Interviewer: The target is an AMP-binding enzyme from Pseudomonas, possibly just one domain of it.

Target sequence: GRADQQVKLRGFRIELGEIEARLGECPGVRDAAVIVREDAPGDKRLVAYFTGQVPIIGELHERLQGVLPDYMLPSAYVRLDALPLTANGKLDRRALPQPGSEALVSRAFEAPQGEI

Starting minibinder sequence: SEEMREKILEILERFKEAAKLFEKARKEGDLEKMEEAIEMLEELINEAKEIGAPEYYYMNEEEALKFAKQLFEAAQ

This is the structural model for those sequences.
């Protein structure tokens, strides 16, 4: 992985790209991105975002447990229709939803903000 | 096991339906129905625990429940 995808979390150096690559090998997964989120102060954690059809999302975690050490395992997995990108084609981290919100907030795909 | 997997799929489907009820209630401003939906979500997670499912089978649903509670608190 590149240095800009390496993070420190709870005393470990973690290559986010390795997690992303392993997710991409899982059946049904098309694209994957992993980031560190801090939705509550002091609570930094790995969150995986992916696209594709996966019937039981928790089985992604099971598969990762077989190939990654515990400290590299995401604490949450979020399915999206598409990974949000900037105009430059880079992942738009600010557009990534908080885990859990995707199950509760109904949004039409491609809907203009504020309209639905 | 395949039996465990099928039980989990059923629970997850019912969870999706309860989550839809929560969102409908939230859009309508119906605090009582929001709270009832949260109770349904909690019960479904408890069902997964009671059948002995590993946490990763319902870890996403735990996040959804947490977020639902945050939205409920904000609506009061």
């Amino acid at each position: 992985g590149r240095a800009d995808q390496q993070v420190k979390l709870r005393g470990f150096r973690i290559e986010l790209g390795e997690i992303e690559a392993r997710l991409g090998e899982c059946p049904g997964v098309r694209d994957a991105a992993v980031i560190v989120r801090e939705d509550a102060p002091g609570d930094k954690r790995l969150v995986a975002y992916f696209t594709g059809q996966v019937p039981i999302i928790g089985e992604l975690h099971e598969r990762l447990q077989g190939v990654l050490p515990d400290y590299m395992l995401p604490s949450a997995y979020v399915r999206l229709d598409a990974l949000p990108l900037t105009a430059n084609g880079k992942l738009d981290r600010r557009a990534l939803p908080q885990p859990g919100s995707e199950a509760l907030v109904s949004r039409a795909f491609e809907a203009p903000q504020g309209e639905i | 096991s395949e039996e465990m997997r099928e039980k989990i799929l059923e629970i997850l489907e019912r969870f999706k339906e309860a989550a839809k009820l929560f969102e409908k209630a939230r859009k309508e401003g119906d605090l009582e129905k929001m709270e009832e939906a949260i109770e349904m979500l909690e019960e479904l997670i408890n069902e997964a625990k009671e059948i002995g499912a590993p946490e990763y089978y319902y870890m996403n649903e735990e996040e959804a429940l947490k977020f639902a509670k945050q939205l409920f608190e904000a609506a009061q």

Designer: All structures and effects described here come from computational prediction and may not reflect real binding.

Interviewer: Would valine in place of the binder's Arg5, with histidine in place of Tyr56, hurt how it sticks to the target?

Designer: Yes, it's predicted to hurt. Arg5, on the first helix, forms a salt bridge with the target's Glu59, which uncharged valine cannot do. On the third helix, histidine keeps Tyr56's hydrogen bond to the target's Glu62 but no longer reaches Gln65. Either loss could be responsible.

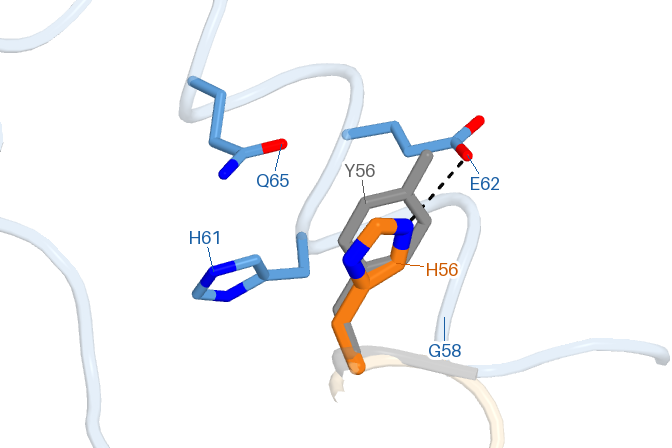
Histidine in place of Tyr56 near the target's Gly58, His61, Glu62 and Gln65, with the old side chain gray, the new one orange and target residues blue. Dashes in these pictures mark polar contacts in a single prediction; the text counts only contacts that most of the models share.

Interviewer: How does a variant with glutamate in place of Tyr56 and tyrosine in place of Phe67 compare with the starting design?

Designer: Its predicted affinity falls far short. Glutamate puts a negative charge beside the target's Glu62, replacing a hydrogen bond with likely repulsion. Tyrosine keeps Phe67's contacts with the target's Gln98, Gly100, Ser101 and Leu104. I suspect the glutamate, though the two mutations aren't separated.

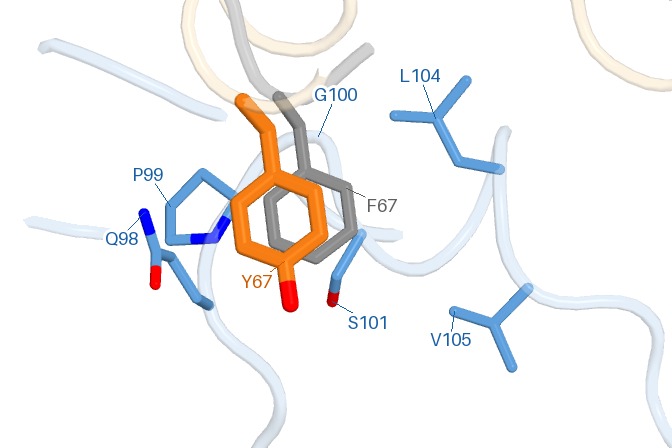
Tyrosine in place of Phe67, with target residues Gln98 through Ser101, Leu104 and Val105.

Interviewer: Is alanine in place of the binder's Glu63 worth it?

Designer: Probably not; binding is predicted to fall sharply. Glu63, on the third helix, makes a salt bridge with the target's Arg45 and lies against Ala76 and Pro99. Alanine is short and neutral, and only grazes Pro99 and Gly100. As this is a single mutation, it suggests that glutamate's charge and reach matter greatly here.

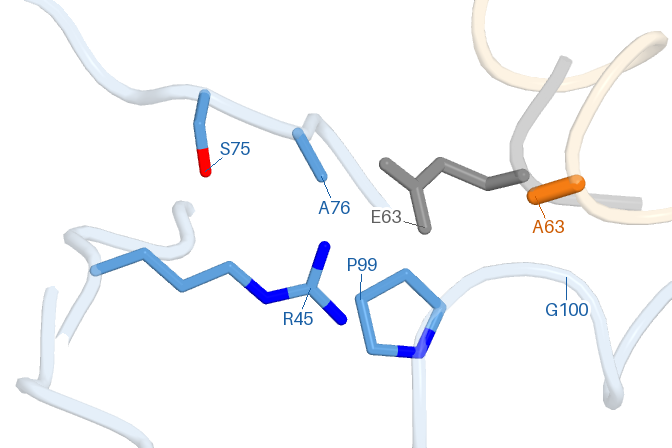
Alanine in place of Glu63, with the target's Arg45, Ser75, Ala76, Pro99 and Gly100.

Interviewer: Would leucine in place of Glu23 and histidine in place of Phe67 weaken binding?

Designer: Yes, severely, according to the prediction. Leucine stays against the target's Leu104 and Val105 but cannot make Glu23's hydrogen bond to the Ser106 backbone. Histidine, smaller and more polar than phenylalanine, loses the target's Gln98 and Gly100. The binder also shifts its position, so the damage may extend beyond either site.

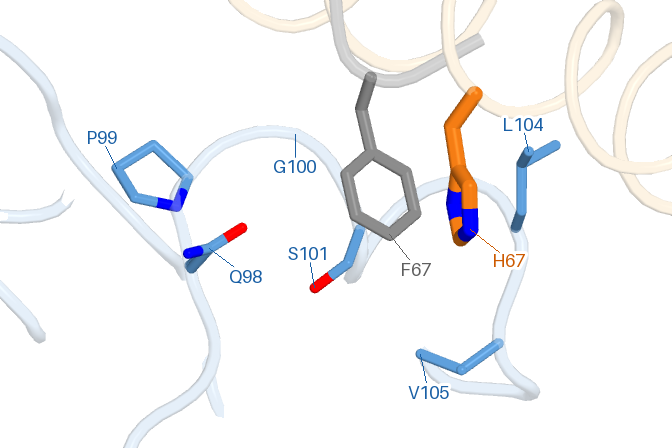
Histidine in place of Phe67, with target residues Gln98 through Ser101, Leu104 and Val105.

Interviewer: Where does alanine in place of Glu6, with lysine in place of Glu28, stand against the starting design?

Designer: It matches it closely in predicted affinity. Neither first-helix position has a lasting contact with the target, before or after, which probably explains why their charges can change. The binder's Glu23 loses its hydrogen bond to the target's Ser106 backbone, so that bond seems dispensable.

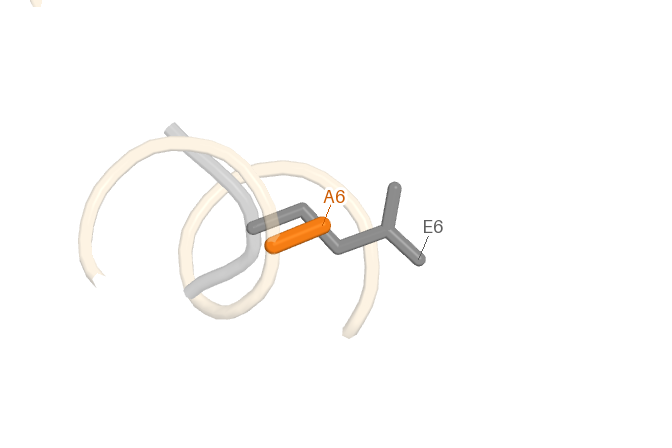
Alanine in place of Glu6, with no target residue near enough to draw.

Interviewer: What about isoleucine in place of Ala19 and arginine in place of Tyr56? Worth making?

Designer: Probably not; a large drop in binding is predicted. Isoleucine firms up Ala19's faint contact with the target's Leu104, and arginine forms a salt bridge with the target's Glu62, though it loses Gln65. Those contacts look mostly favorable and don't explain the drop. Perhaps a flexible arginine cannot replace the broad surface of a ring, or isoleucine crowds its neighbors.

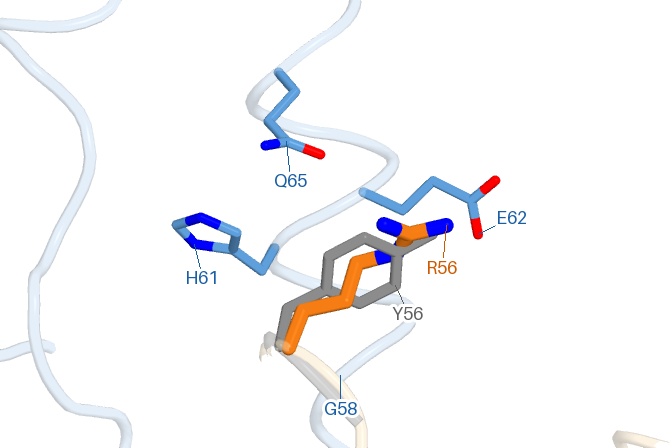
Arginine in place of Tyr56, with the target's Gly58, His61, Glu62 and Gln65.

Interviewer: Would glutamine in place of both Leu9 and Ala19 hurt the binder's hold?

Designer: Yes, the hold is expected to weaken. Glutamine at 9 still meets the target's Ile56, but a polar amide probably suits that hydrophobic side chain less than leucine does. At 19, glutamine only skims the target's Ala103 and Leu104, as alanine does. I can't assign the loss to either alone.

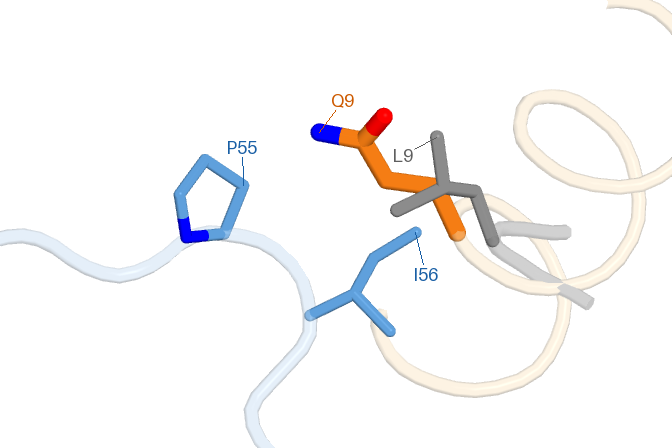
Glutamine in place of Leu9, with the target's Pro55 and Ile56.

Interviewer: How does glutamine in place of Lys27 compare?

Designer: Predicted affinity is about level with the starting design. Both side chains just brush the target's Ser106 from the edge of the interface, so the positive charge apparently contributes little.

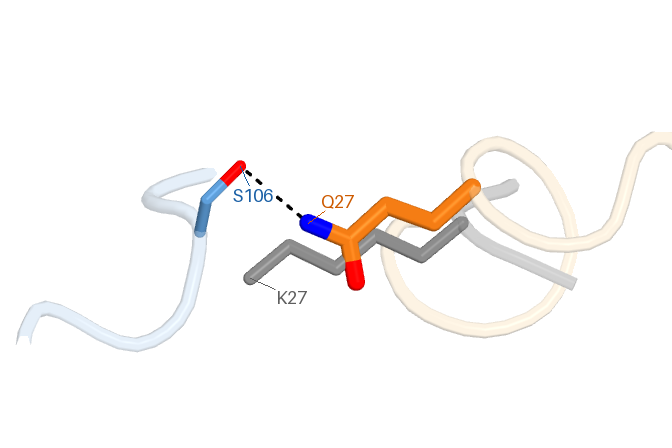
Glutamine in place of Lys27, with the target's Ser106.

Interviewer: Is there anything to gain from valine in place of Ala64?

Designer: Probably, yes. A gain in binding is predicted. Ala64, on the third helix, hardly reaches the target's Gly100, Ala103 and Leu104. Valine's extra methyl groups settle against Gly100 and Ala103, and the binder's Phe22 now meets the target's Leu104. Valine seems to fill a small hydrophobic gap. This becomes the best design so far, and Val64 carries forward.

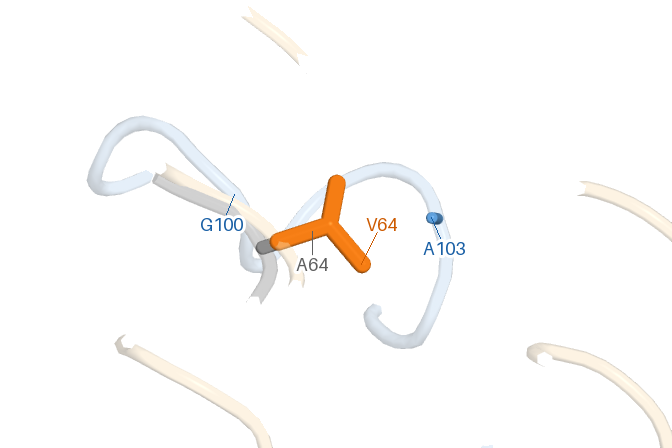
Valine in place of Ala64, with the target's Gly100 and Ala103.

Interviewer: On that design, would valine in place of Arg5 hurt by itself?

Designer: Yes, it's predicted to reduce binding. The salt bridge to the target's Glu59 disappears, and contact with Ile56 becomes faint. Arginine apparently serves twice, with a charged tip for the glutamate and a long carbon stem for the isoleucine. This mutation may therefore account for at least part of the first variant's loss.

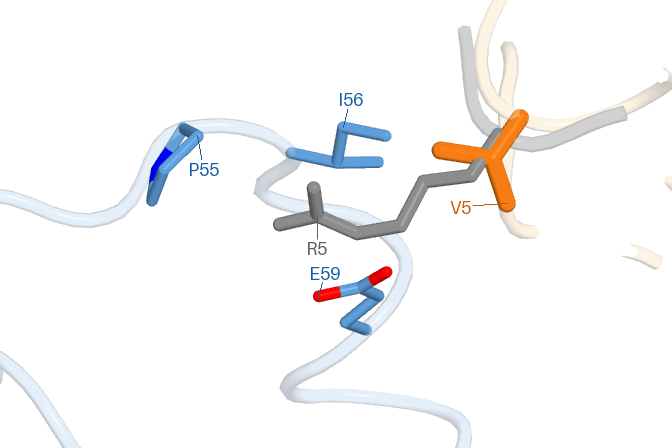
Valine in place of Arg5, with the target's Pro55, Ile56 and Glu59.

Interviewer: How does threonine in place of Gly29, with leucine in place of Phe67, measure up to the best design so far?

Designer: It falls short in predicted affinity. Position 29 is in a binder loop and makes no stable target contact either way. Leucine keeps the target's Ser101 and Leu104 but loses Gln98 and Gly100, as histidine does. A six-membered ring may be needed to span that patch, although replacing a loop glycine could also strain the binder.

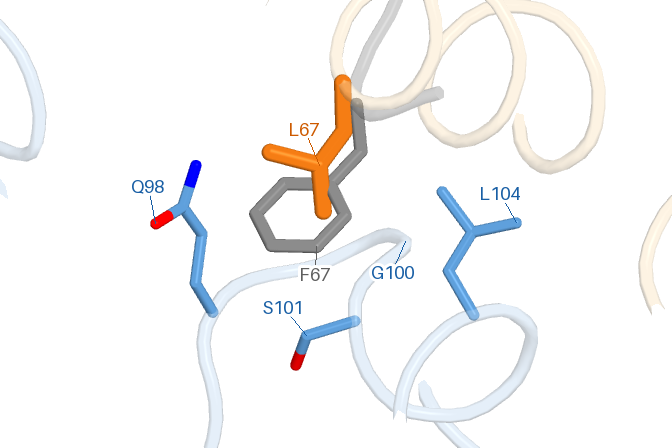
Leucine in place of Phe67, with the target's Gln98, Gly100, Ser101 and Leu104.

Interviewer: Would tryptophan in place of Leu12 be worthwhile?

Designer: Probably not; binding is predicted to fall. Leu12 rests against the target's Ile56, whereas tryptophan finds no consistent contact. The binder's Tyr57 gains a hydrogen bond to the target's Glu62, but that doesn't compensate. The large ring may simply fit poorly here.

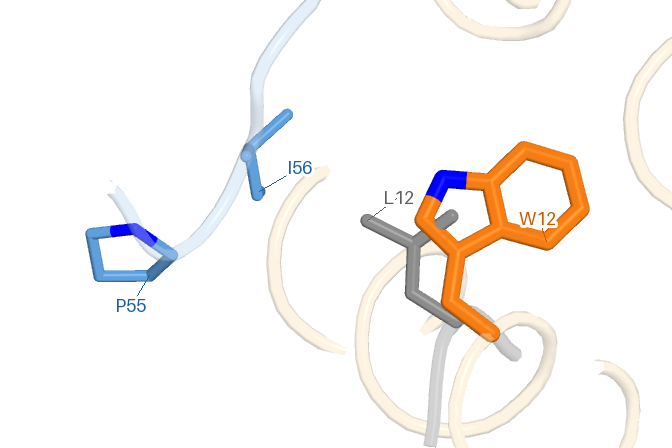
Tryptophan in place of Leu12, with the target's Pro55 and Ile56.

Interviewer: Would leucine in place of Ile8 and alanine in place of Val64 do any harm?

Designer: Yes, weaker binding is expected. Leucine preserves Ile8's contact with the target's Ile56, while alanine withdraws from the target's Gly100 and Ala103. Since valine at 64 is predicted to help on its own, undoing it is the likelier cause.

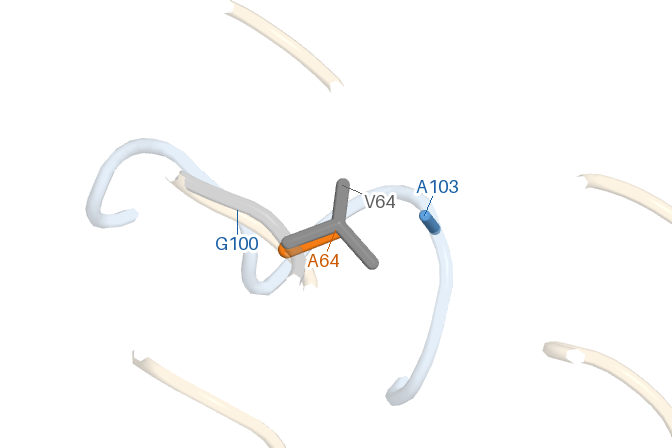
Alanine in place of Val64, with the target's Gly100 and Ala103.

Interviewer: How does asparagine in place of Tyr56, with valine in place of Met59, compare with the best design so far?

Designer: It trails far behind in predicted affinity. Asparagine hydrogen-bonds to the target's Gly58 backbone and still touches His61, but loses Glu62 and Gln65. Met59 stretches across the target's His61, Ser75 and Tyr77, and valine holds none of them. Shortening both side chains probably leaves this part of the interface poorly filled.

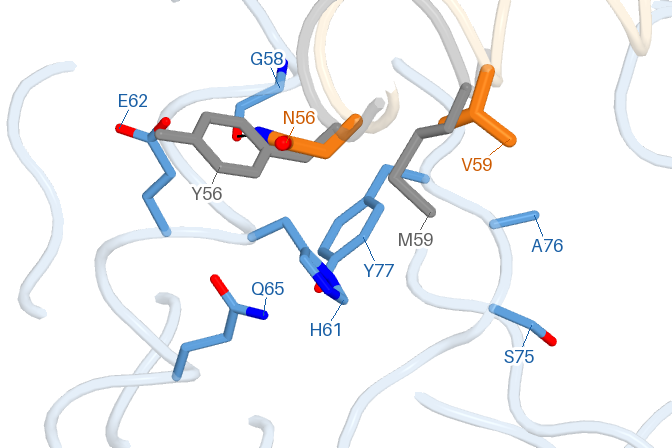
Asparagine in place of Tyr56 and valine in place of Met59, with the target's Gly58, His61, Glu62, Gln65, Ser75, Ala76 and Tyr77.

Interviewer: Consider tryptophan in place of Arg26 and proline in place of Asn60. Worth it?

Designer: Probably, yes. Binding is predicted to improve. Arg26 has no regular partner on the target, while tryptophan reaches Val105. Proline gives up Asn60's hydrogen bond to the target's Tyr77 backbone and sits against Ile57. The binder's Glu23 and Gln70 also gain hydrogen bonds to the target's Ser106 and Gln98, respectively. Added hydrophobic contact may outweigh the lost bond, but neither mutation can take sole credit. Both join Val64 in the best design so far.

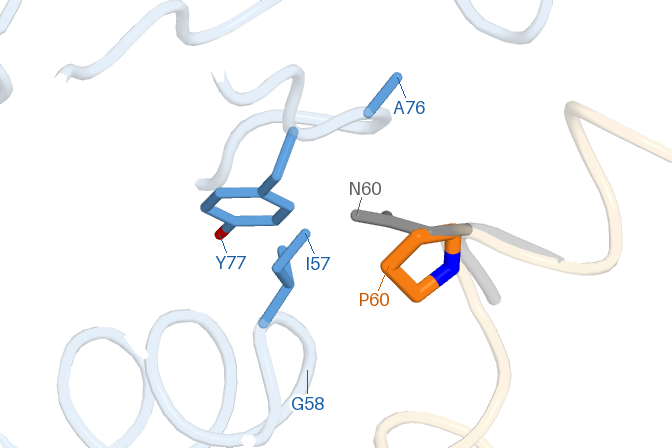
Proline in place of Asn60, with the target's Ile57, Gly58, Ala76 and Tyr77.

Interviewer: Would proline in place of the binder's Glu55 hurt?

Designer: No, the prediction shows no real effect. Neither residue engages the target. Proline often disrupts helices, but this position is near the start of the third, where it tends to be tolerated. The mutation isn't kept.

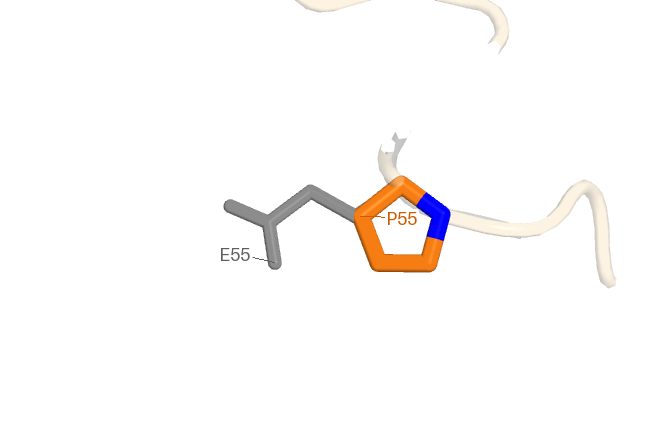
Proline in place of Glu55, with no target residue near enough to draw.

Interviewer: And how does aspartate in place of Glu10, with asparagine in place of Leu12, compare with the best design so far?

Designer: The two designs are close in predicted affinity. Position 10 stays clear of the target. Asparagine only lightly touches the target's Pro55 and Ile56, while the binder's Tyr56 gains contact with the target's Gln65 and Tyr57 hydrogen-bonds to Glu62. Those gains may compensate, or Leu12's contact may matter little, which would point to bulk as tryptophan's problem there. Neither mutation is kept.

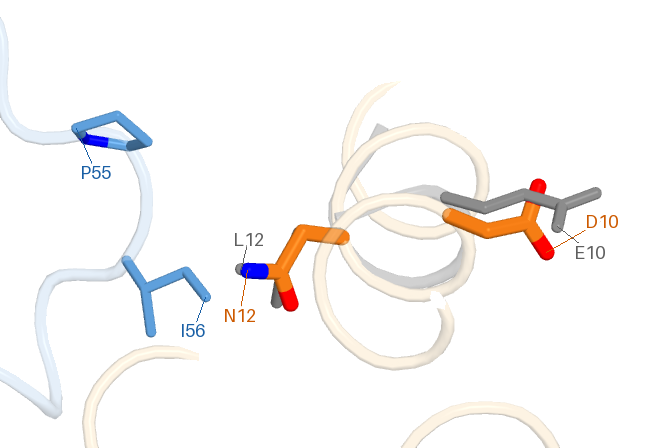
Asparagine in place of Leu12 and aspartate in place of Glu10, with the target's Pro55 and Ile56.

Interviewer: Which design comes out best overall?

Designer: The one with tryptophan in place of Arg26, proline in place of Asn60 and valine in place of Ala64. It is predicted to bind better than the starting design, with a confidently modelled interface.

Final sequence: SEEMREKILEILERFKEAAKLFEKAWKEGDLEKMEEAIEMLEELINEAKEIGAPEYYYMPEEEVLKFAKQLFEAAQ

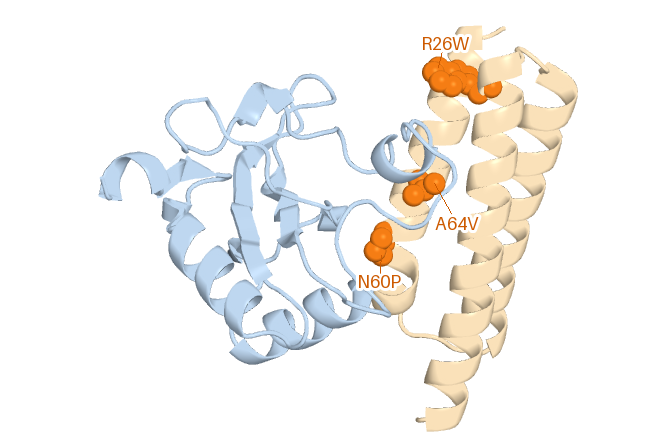
The final complex, with the target pale blue, the binder pale orange and side chains that differ from the start as orange spheres.

Interviewer: What does this target want from a binder?

Designer: The predictions favor glutamate at binder position 63 for the target's Arg45, arginine at 5 for its Glu59, and valine at 64 against its Gly100 and Ala103. Single mutations support all three.

Evidence from paired mutations favors tyrosine at 56 beside the target's His61 and Glu62, methionine at 59 reaching its Tyr77, and phenylalanine at 67 spanning its Gln98 to Leu104. It also favors leucine at 9 against the target's Ile56, and tryptophan at 26 together with proline at 60, meeting its Val105 and Ile57.

The predictions argue against breaking either of those salt bridges, shrinking the third helix's contact residues, placing a negative charge near the target's Glu62, or putting a bulky ring at binder position 12. Peripheral binder positions such as 6, 10, 27, 28 and 55 appear tolerant, with little expected gain or loss.